Substitutions in an antibody Fv against a DUF5615 family PIN-like protein

The target was a DUF5615 family PIN-like protein from Phenylobacterium sp.: MRFLVDESCSRAIADALAGAGHDLLVTSATMPGASDRELADLAVDQDRIVVSENFDFGELAVRDRVPIPGVILLQVASPRMAERVARLLAALDNLGDGTRDYLTIVEQSRIRRRRLR

The starting Fv, numbered sequentially along each chain, was: VH: EVQLVESGGGLVQPGGSLRLSCAASGYRFRVHPQNWVRQAPGKGLEWVGMILPFNGDIRYNQKFKDRFTISVDKSKNTLYLQMNSLRAEDTAVYYCARGYFSGGKVYFDYWGQGTLVTVSS VL: DIQMTQSPSSLSASVGDRVTITCRASKTISFDLAWYQQKPGKAPKLLIYSAYFLQSGVPSRFSGSGSGTDFTLTISSLQPEDFATYYCQQAYSYPLTFGQGTKVEIK

Predicted complex (target, then binder):
């Protein structure tokens, strides 16, 4: 799958997605100083699902109706990065392409989904 | 749809100057690297440089840095190449190309049709 | 600058043949490599990026492999529309550089 991983995500999240064979745009090095709207616009043009720990992308997709292909918000309440990574990968294994056109909120023990369009 | 249209090519004498334009449409110009790539007749491709419009970050192939200048007009979604002190070896088709980010690296996913620059006495 | 060397410089093949083109980098470039197709009188078209990812709209008969210094583009069953020149491009470091091209002719 194609993802845009914003600066709110740890390196471990990006590394895990890359290790699973996904096509990533990691914004911290390539888009210095870009706003969340600019990153959302890039995600639209490159047909990338946004992966972020920052709820601003949910707001852009829902309130502002920016046509982001999908948004995955990581809200795993764990101090252990391995658990956050495991929750993300399990959610993607379960949903896959089902994350397209949805705001998907990945929590410690549940996944919440909201259709974007 | 994404469109890139180059213009400004033509015949110029050695030592002359020429300004190329690339009009972009169908995408969010300011968040993509905008590139110049050239191809001498019957030869391969050579990257000239790029600019990222939203922050003005510019990178040149050092071969051209002292003679060529890349700029943008964000209000017109237009990329420019100013070429000075032109030489016969600068004769080429000049393409503009949209940068595609993957893994923190730049590839060229959309290209214009090119504009021919001929440097000849 | 990282030099990219393609082999062969040209080849002829029949429709249905498996065709392979190689690209060698003068330094390791990890997997930061693209393949482009260029038909006469037209701009290049992106086929493969990051050595392995197929660009949207590109037929699945095209595939990429390799890492480090040695990379391969494979066309599993050559079609008449695949007559073109193919270029590799490294994205590992600036300046971005291309191979010299491989011309594929259909018999």
């Amino acid at each position: 799958m194609r993802f845009l991983v914003d600066e709110s995500c740890s390196r471990a999240i990006a590394d895990a997605l890359a290790g699973a064979g996904h096509d990533l745009l990691v914004t911290s090095a390539t888009m210095p100083g870009a706003s969340d709207r600019e990153l959302a616009d890039l995600a639209v043009d490159q047909d990338r699902i946004v992966v972020s720990e920052n709820f601003d992308f949910g707001e852009l997709a829902v309130r502002d109706r920016v046509p982001i292909p999908g948004v995955i918000l990581l809200q795993v309440a764990s101090p252990r990065m391995a658990e956050r990574v495991a929750r993300l990968l399990a959610a993607l294994d379960n949903l896959g392409d089902g994350t397209r056109d949805y705001l998907t909120i990945v929590e410690q023990s549940r996944i919440r989904r909201r259709r974007l369009r | 749809e994404v469109q890139l249209v180059e213009s400004g090519g033509g015949l110029v004498q050695p030592g002359g100057s020429l300004r190329l334009s690339c009009a972009a449409s169908g995408y969010r110009f300011r968040v993509h690297p905008q590139n110049w790539v050239r191809q001498a007749p019957g030869k391969g491709l050579e990257w000239v440089g790029m600019i990222l419009p939203f922050n003005g970050d510019i990178r040149y192939n050092q071969k051209f840095k002292d003679r060529f200048t890349i700029s943008v007009d964000k209000s017109k979604n237009t990329l420019y190449l100013q070429m000075n002190s032109l030489r016969a070896e600068d004769t080429a088709v000049y393409y503009c190309a949209r940068g595609y980010f993957s893994g923190g690296k730049v590839y060229f996913d959309y290209w214009g049709q090119g504009t021919l620059v001929t440097v000849s006495s | 600058d990282i030099q990219m060397t393609q082999s062969p410089s040209s080849l002829s093949a029949s429709v249905g043949d498996r065709v392979t083109i190689t690209c060698r980098a003068s330094k390791t470039i990890s997997f930061d490599l693209a393949w482009y197709q260029q038909k006469p009188g037209k701009a290049p078209k992106l086929l493969i990026y990051s050595a392995y990812f197929l660009q949207s709209g590109v037929p699945s008969r095209f595939s990429g492999s390799g890492s480090g210094t040695d990379f391969t583009l494979t066309i599993s069953s050559l079609q008449p529309e695949d007559f073109a020149t193919y270029y590799c491009q490294q994205a590992y470091s600036y300046p971005l550089t291309f191979g010299q091209g491989t011309k594929v002719e259909i018999k």

All structures and binding outcomes here were predicted, and none was measured.

The first variant combined VH F54→K, VH S102→G and VL F53→W. F54 had rested against target M31, A34 and E38, S102 had hydrogen-bonded to target D23, and F53 had lain against target H22 and D23. The predicted binding verdict was strongly unfavorable. No reliable binding geometry emerged, so the cause was unclear, though removing a ring from the methionine and a hydroxyl from the aspartate could both have hurt.

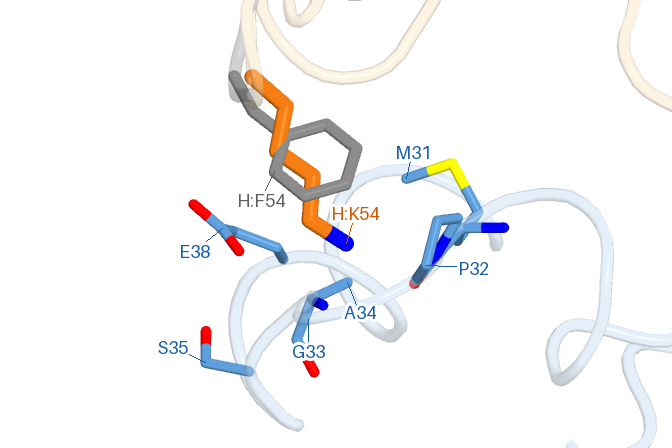
VH F54→K is overlaid on the parent's pose near target M31, A34 and E38, with the old side chain gray, the new one orange and target residues blue. In every panel, a dashed line is a polar contact in that particular model; some don't hold up in repeat predictions, and the text doesn't count them.

Next came VH Y100→L, F101→Y and G104→P, all in CDR-H3. Y100 had hydrogen-bonded to target D23 and R48, F101 had nestled among target L25, T30, M31 and L42, and G104 had grazed target T30. Under these substitutions, predicted affinity fell sharply. The Fv could not be placed with confidence. Leucine cannot make tyrosine's side-chain hydrogen bonds and proline restricts a loop, but no single culprit could be identified.

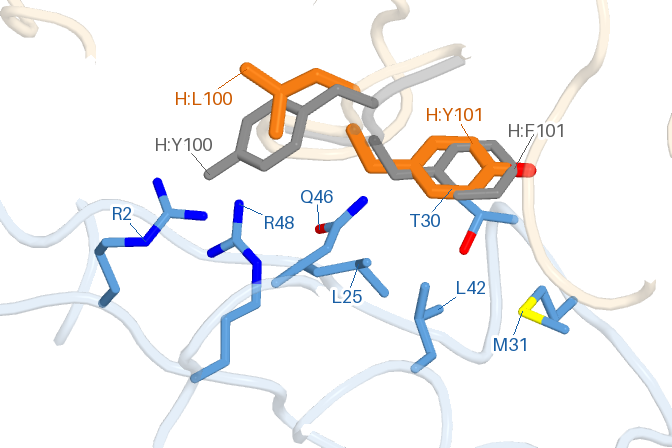
VH F101→Y and Y100→L are shown with target L25, M31, Q46 and R48.

VH V31→P, VH G103→S and VL Y49→D were tried together. V31 had touched target M31, E38 and L42, G103 had shared a backbone hydrogen bond with target L24, and the framework residue Y49 had hydrogen-bonded to target D23. This variant was predicted to bind far worse than the parent sequence. Its placement was uncertain, though an aspartate beside target D23 would plausibly have been repelled.

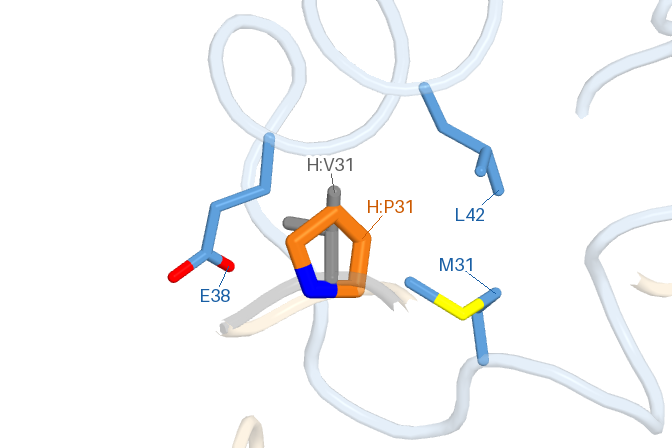
VH V31→P is overlaid on the parent's pose beside target M31, E38 and L42.

The following variant paired VH R30→S with VL L96→F. R30, in CDR-H1, had formed a salt bridge with target E38, while L96, in CDR-L3, had no lasting target contact. For this pair, the computed verdict was favorable, and both entered the parent sequence. Neither new residue held a target contact, and VH R28 also lost its salt bridge to target D45, so the contacts did not explain the gain.

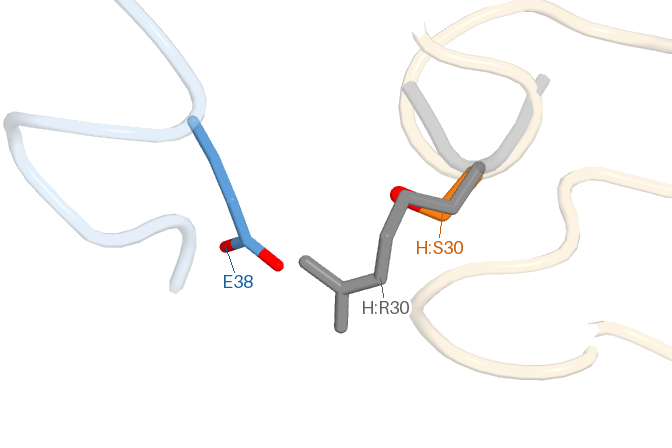
VH R30→S is shown with target E38.

On that new parent, VH V31→A and F101→Y altered two residues that had both leaned on target M31 and L42. With them, modelled affinity dropped steeply. There was no dependable pose. A smaller side chain and an added hydroxyl may each have suited this hydrophobic patch poorly.

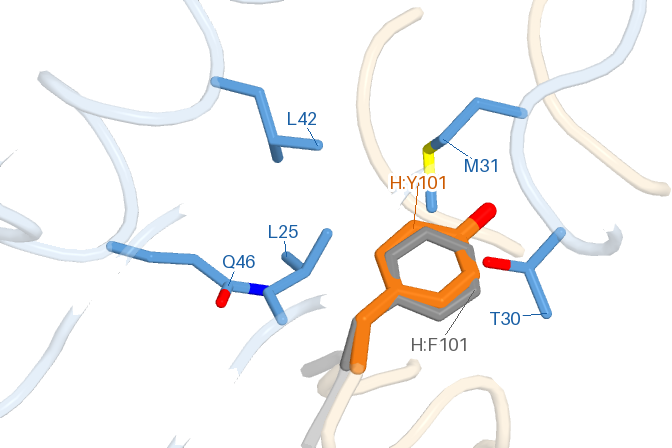
VH F101→Y is shown among target L25, T30, M31, L42 and Q46.

VL Y49→E and F53→L replaced the aromatic residues around target D23, where Y49 had supplied a hydrogen bond and F53 had also reached target H22. The Fv carrying them fell far short of the parent sequence in predicted binding. It found no convincing orientation. As with aspartate earlier, an acid at VL 49 probably sat badly beside target D23, although neither acid was tested alone.

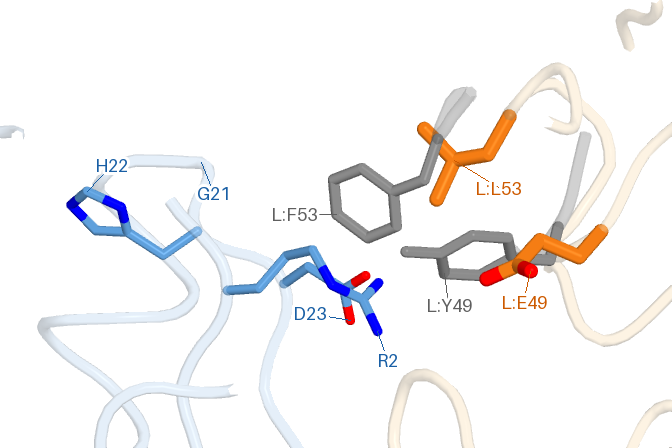
VL Y49→E and F53→L appear with target R2, G21, H22 and D23.

Another variant carried VH G104→S and VL F53→V. The glycine had only brushed target T30, whereas the phenylalanine had covered target H22 and D23. Here the predicted verdict was heavily unfavorable. S104 skimmed target A29 and T30, V53 made no persistent contact, and VL Y49 lost its packing against target D23. The backbone bond from VH F101 to target Q46 also disappeared. Valine was probably too short to stand in for the ring.

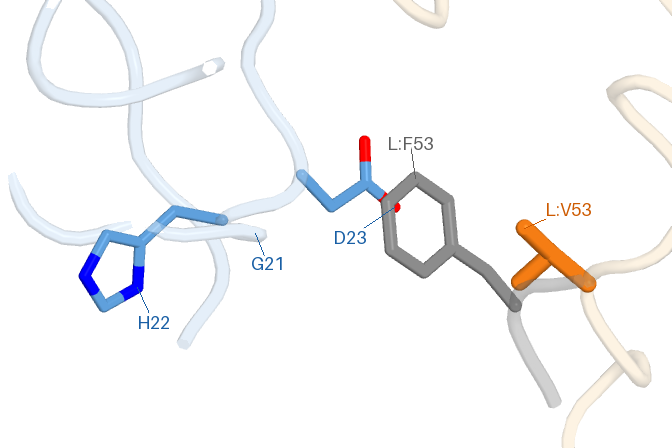
VL F53→V is shown beside target G21, H22 and D23.

VH F101→I was then combined with VL F53→W. F101 had contacted target L25, T30, M31 and L42, and F53 had contacted target H22 and D23. Under this pair, expected affinity went down. I101 still met target L25 and T30 but no longer M31 or L42, while W53 traded target H22 for G21. Hydrophobic character alone seemed insufficient, with shape likely mattering at one or both sites.

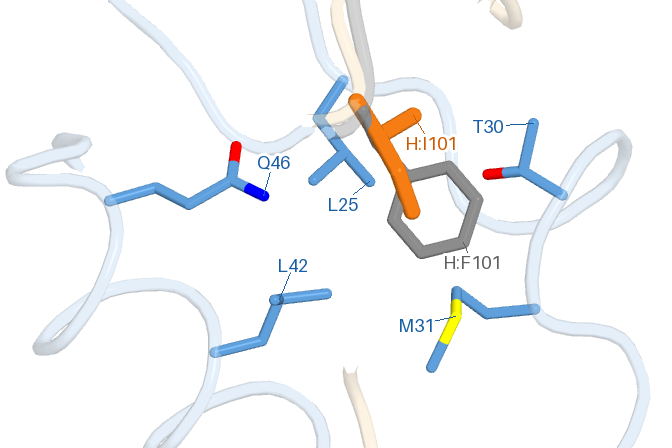
VH F101→I is shown among target L25, T30, M31, L42 and Q46.

In CDR-H1, VH R28→T came with VH S30→Y. R28 had made a salt bridge to target D41 and a backbone hydrogen bond to target D45, while lying near the like charge of target R37. S30 had no stable contact. This variant underperformed the parent sequence in modelled binding. T28 kept the backbone bond and still touched target D41, and Y30 settled against target E38, but VH F101 lost its bond to target Q46. The added packing may not have repaid the missing salt bridge.

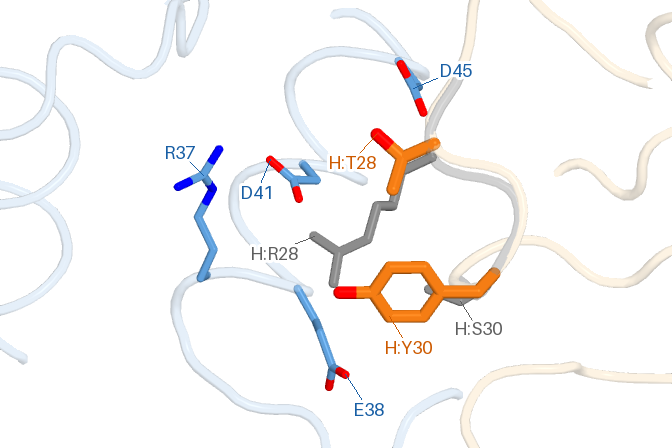
VH R28→T and S30→Y appear with target R37, E38, D41 and D45.

VH R28→K and F54→I followed. R28 had engaged target D41 and D45, and F54, in CDR-H2, had lain over target M31 and A34. The computed verdict on these substitutions was unfavorable. K28 preserved both the salt bridge and the backbone bond, while I54 touched target M31 and E38 but left A34. Keeping the charge was not enough in this combination, perhaps because arginine's shape or the ring at VH 54 mattered too.

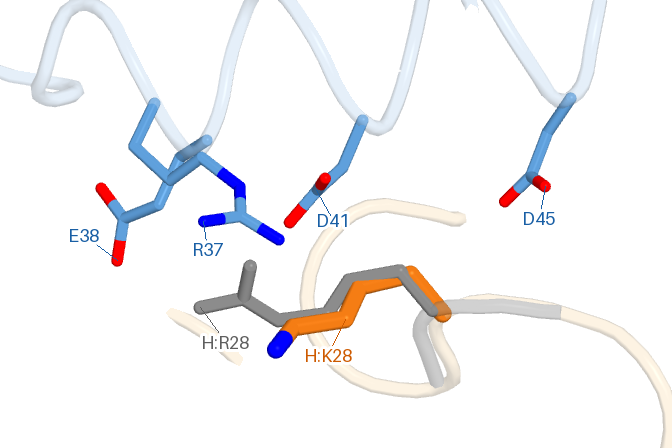
VH R28→K is shown with target R37, E38, D41 and D45.

VH F54→I was also paired with VL F53→H, changing the phenylalanines that had met target M31 and A34, and target H22 and D23, respectively. Predicted affinity went down by a wide margin. No trustworthy complex was obtained. Since I54 had allowed a defined pose in the previous variant, the more polar histidine was a reasonable suspect, though not an isolated one.

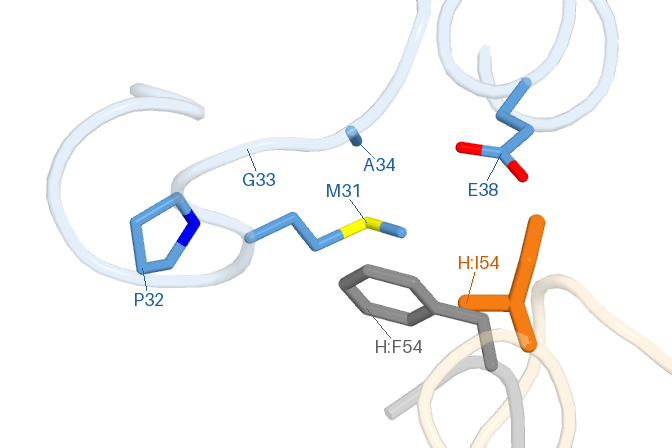
VH F54→I is shown near target M31, A34 and E38.

The next variant brought together VH Y27→N, VH V31→T and VL Q55→H. Y27 had lightly touched target D45, V31 had sat against target M31, E38 and L42, and Q55 had no regular partner on the target. It was predicted to bind much less well than the parent sequence. Its binding geometry was unresolved. Threonine is close to valine in shape, so its hydroxyl may have been unwelcome in a hydrophobic spot, but the other substitutions could also have been responsible.

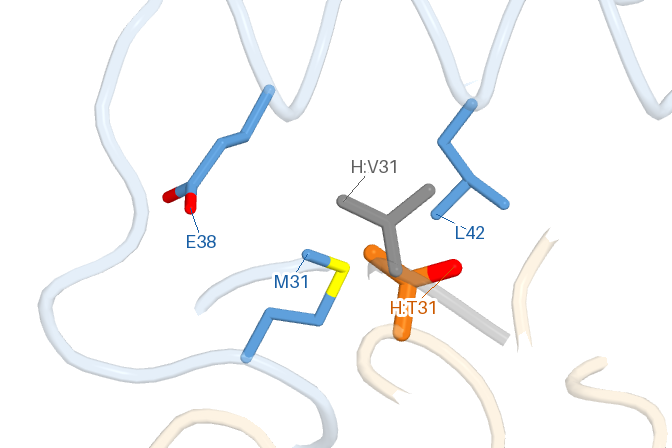
VH V31→T is shown beside target M31, E38 and L42.

VH G103→Y was tried with VL F31→N. G103 had held target L24 only through a hydrogen bond between backbones, and F31, in CDR-L1, had made no sustained contact. The predicted verdict was favorable, and both joined the parent sequence. Y103 kept that bond, laid its ring against target A18, H22, D23 and L24, and hydrogen-bonded to the backbone of target H22. VL Y49 and Q55 gained hydrogen bonds to target R2, although VH F101 lost its contact with target L42 and its bond to target Q46. N31 had no steady contact, so tyrosine filling unused surface was the likelier explanation.

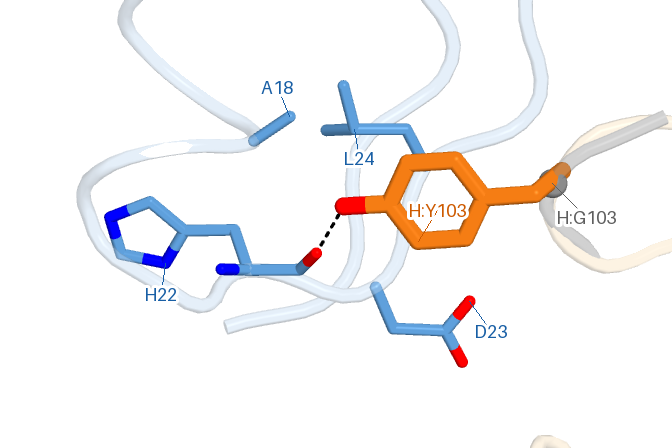
VH G103→Y is shown with target A18, H22, D23 and L24.

From there, VH H32→S was combined with VL Y52→K and VL Y92→D. H32 had pressed against target L42 and D45 and hydrogen-bonded to the latter, while neither tyrosine had consistently met the target. Under these substitutions, computed affinity went up, and all three were carried forward. S32 merely grazed target L42, and K52 and D92 made no lasting contact. However, VH R28 gained packing and a salt bridge with target E38, and VH R98 hydrogen-bonded to the backbone of target D45. The smaller serine may have let the arginines settle closer, though the VL changes could have contributed.

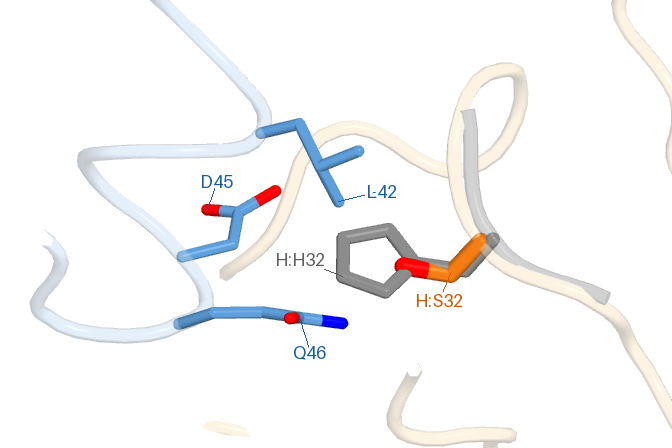
VH H32→S is shown near target L42, D45 and Q46.

VH F101→Y was then paired with VL F53→P. In this parent, F101 had rested on target L25, T30 and M31, and F53 on target H22 and D23. The variant trailed the parent sequence in predicted binding. Y101 made backbone hydrogen bonds to target R2, Q46 and R48 but packed only against L25, and P53 had no stable contact. New hydrogen bonds appeared elsewhere, yet VH R28 let go of target E38 and VH Y100 lost its bond to target D23. The polar gains apparently did not make up for these losses.

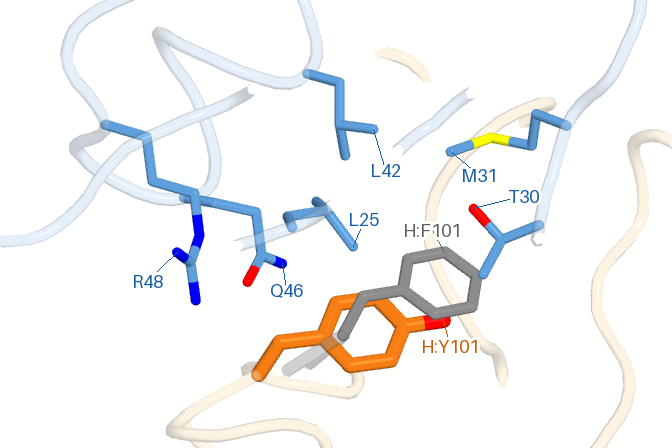
VH F101→Y appears with target L25, T30, M31, Q46 and R48.

VH R28→V and F101→W were tested together. R28 had formed salt bridges with target E38 and D41, and F101 had covered target L25, T30 and M31. The modelled verdict was strongly unfavorable. V28 touched target D41 and D45 and kept the backbone bond, but could form no salt bridge. W101 reached target L42 in place of M31, and VH Y103 lost its packing against target H22. Lost charge pairing and an oversized ring were both plausible causes.

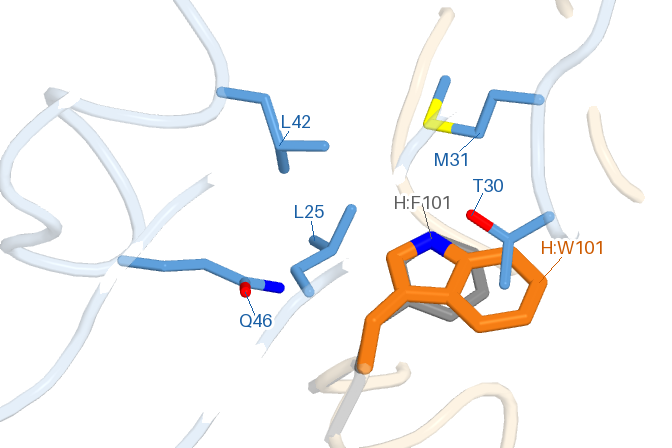
VH F101→W is shown among target L25, T30, M31, L42 and Q46.

The best design carried VH R30→S, H32→S and G103→Y with VL F31→N, Y52→K, Y92→D and L96→F. It had a confidently modelled interface and was predicted to bind far better than the starting Fv.

Its sequence was: VH: EVQLVESGGGLVQPGGSLRLSCAASGYRFSVSPQNWVRQAPGKGLEWVGMILPFNGDIRYNQKFKDRFTISVDKSKNTLYLQMNSLRAEDTAVYYCARGYFSYGKVYFDYWGQGTLVTVSS VL: DIQMTQSPSSLSASVGDRVTITCRASKTISNDLAWYQQKPGKAPKLLIYSAKFLQSGVPSRFSGSGSGTDFTLTISSLQPEDFATYYCQQADSYPFTFGQGTKVEIK

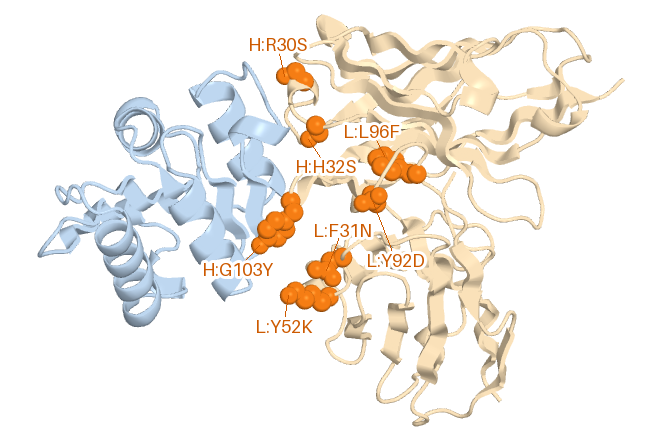
The whole final complex is shown with the target pale blue, the binder pale orange and the side chains that differ from the start as orange spheres.

Overall, the predictions favored an aromatic CDR-H3, with VH Y100 hydrogen-bonding to target R2, D23 and R48, VH F101 on target L25, T30 and M31, and VH Y103 covering target A18 and H22 to L24 while keeping its backbone bond. Hydrophobic VH V31 and F54 completed the cover of target M31. Around target D23 they favored hydroxyl donors at VH S102 and VL Y49 and a phenyl ring at VL F53, with VL Q55 bonding to nearby target R2. The acidic helical face of target E38, D41 and D45 was best served by arginines at VH 28 and 98, possibly helped by a small residue at VH 32.

The predictions went against variants with an acid at VL 49 or any tested replacement of VH R28, V31, F54, F101 or VL F53. Wherever a pose was available, replacements of VH F101 lost target M31 and replacements of VL F53 lost target H22. Every variant changed several residues at once, so these preferences were inferred from combinations and were not established position by position.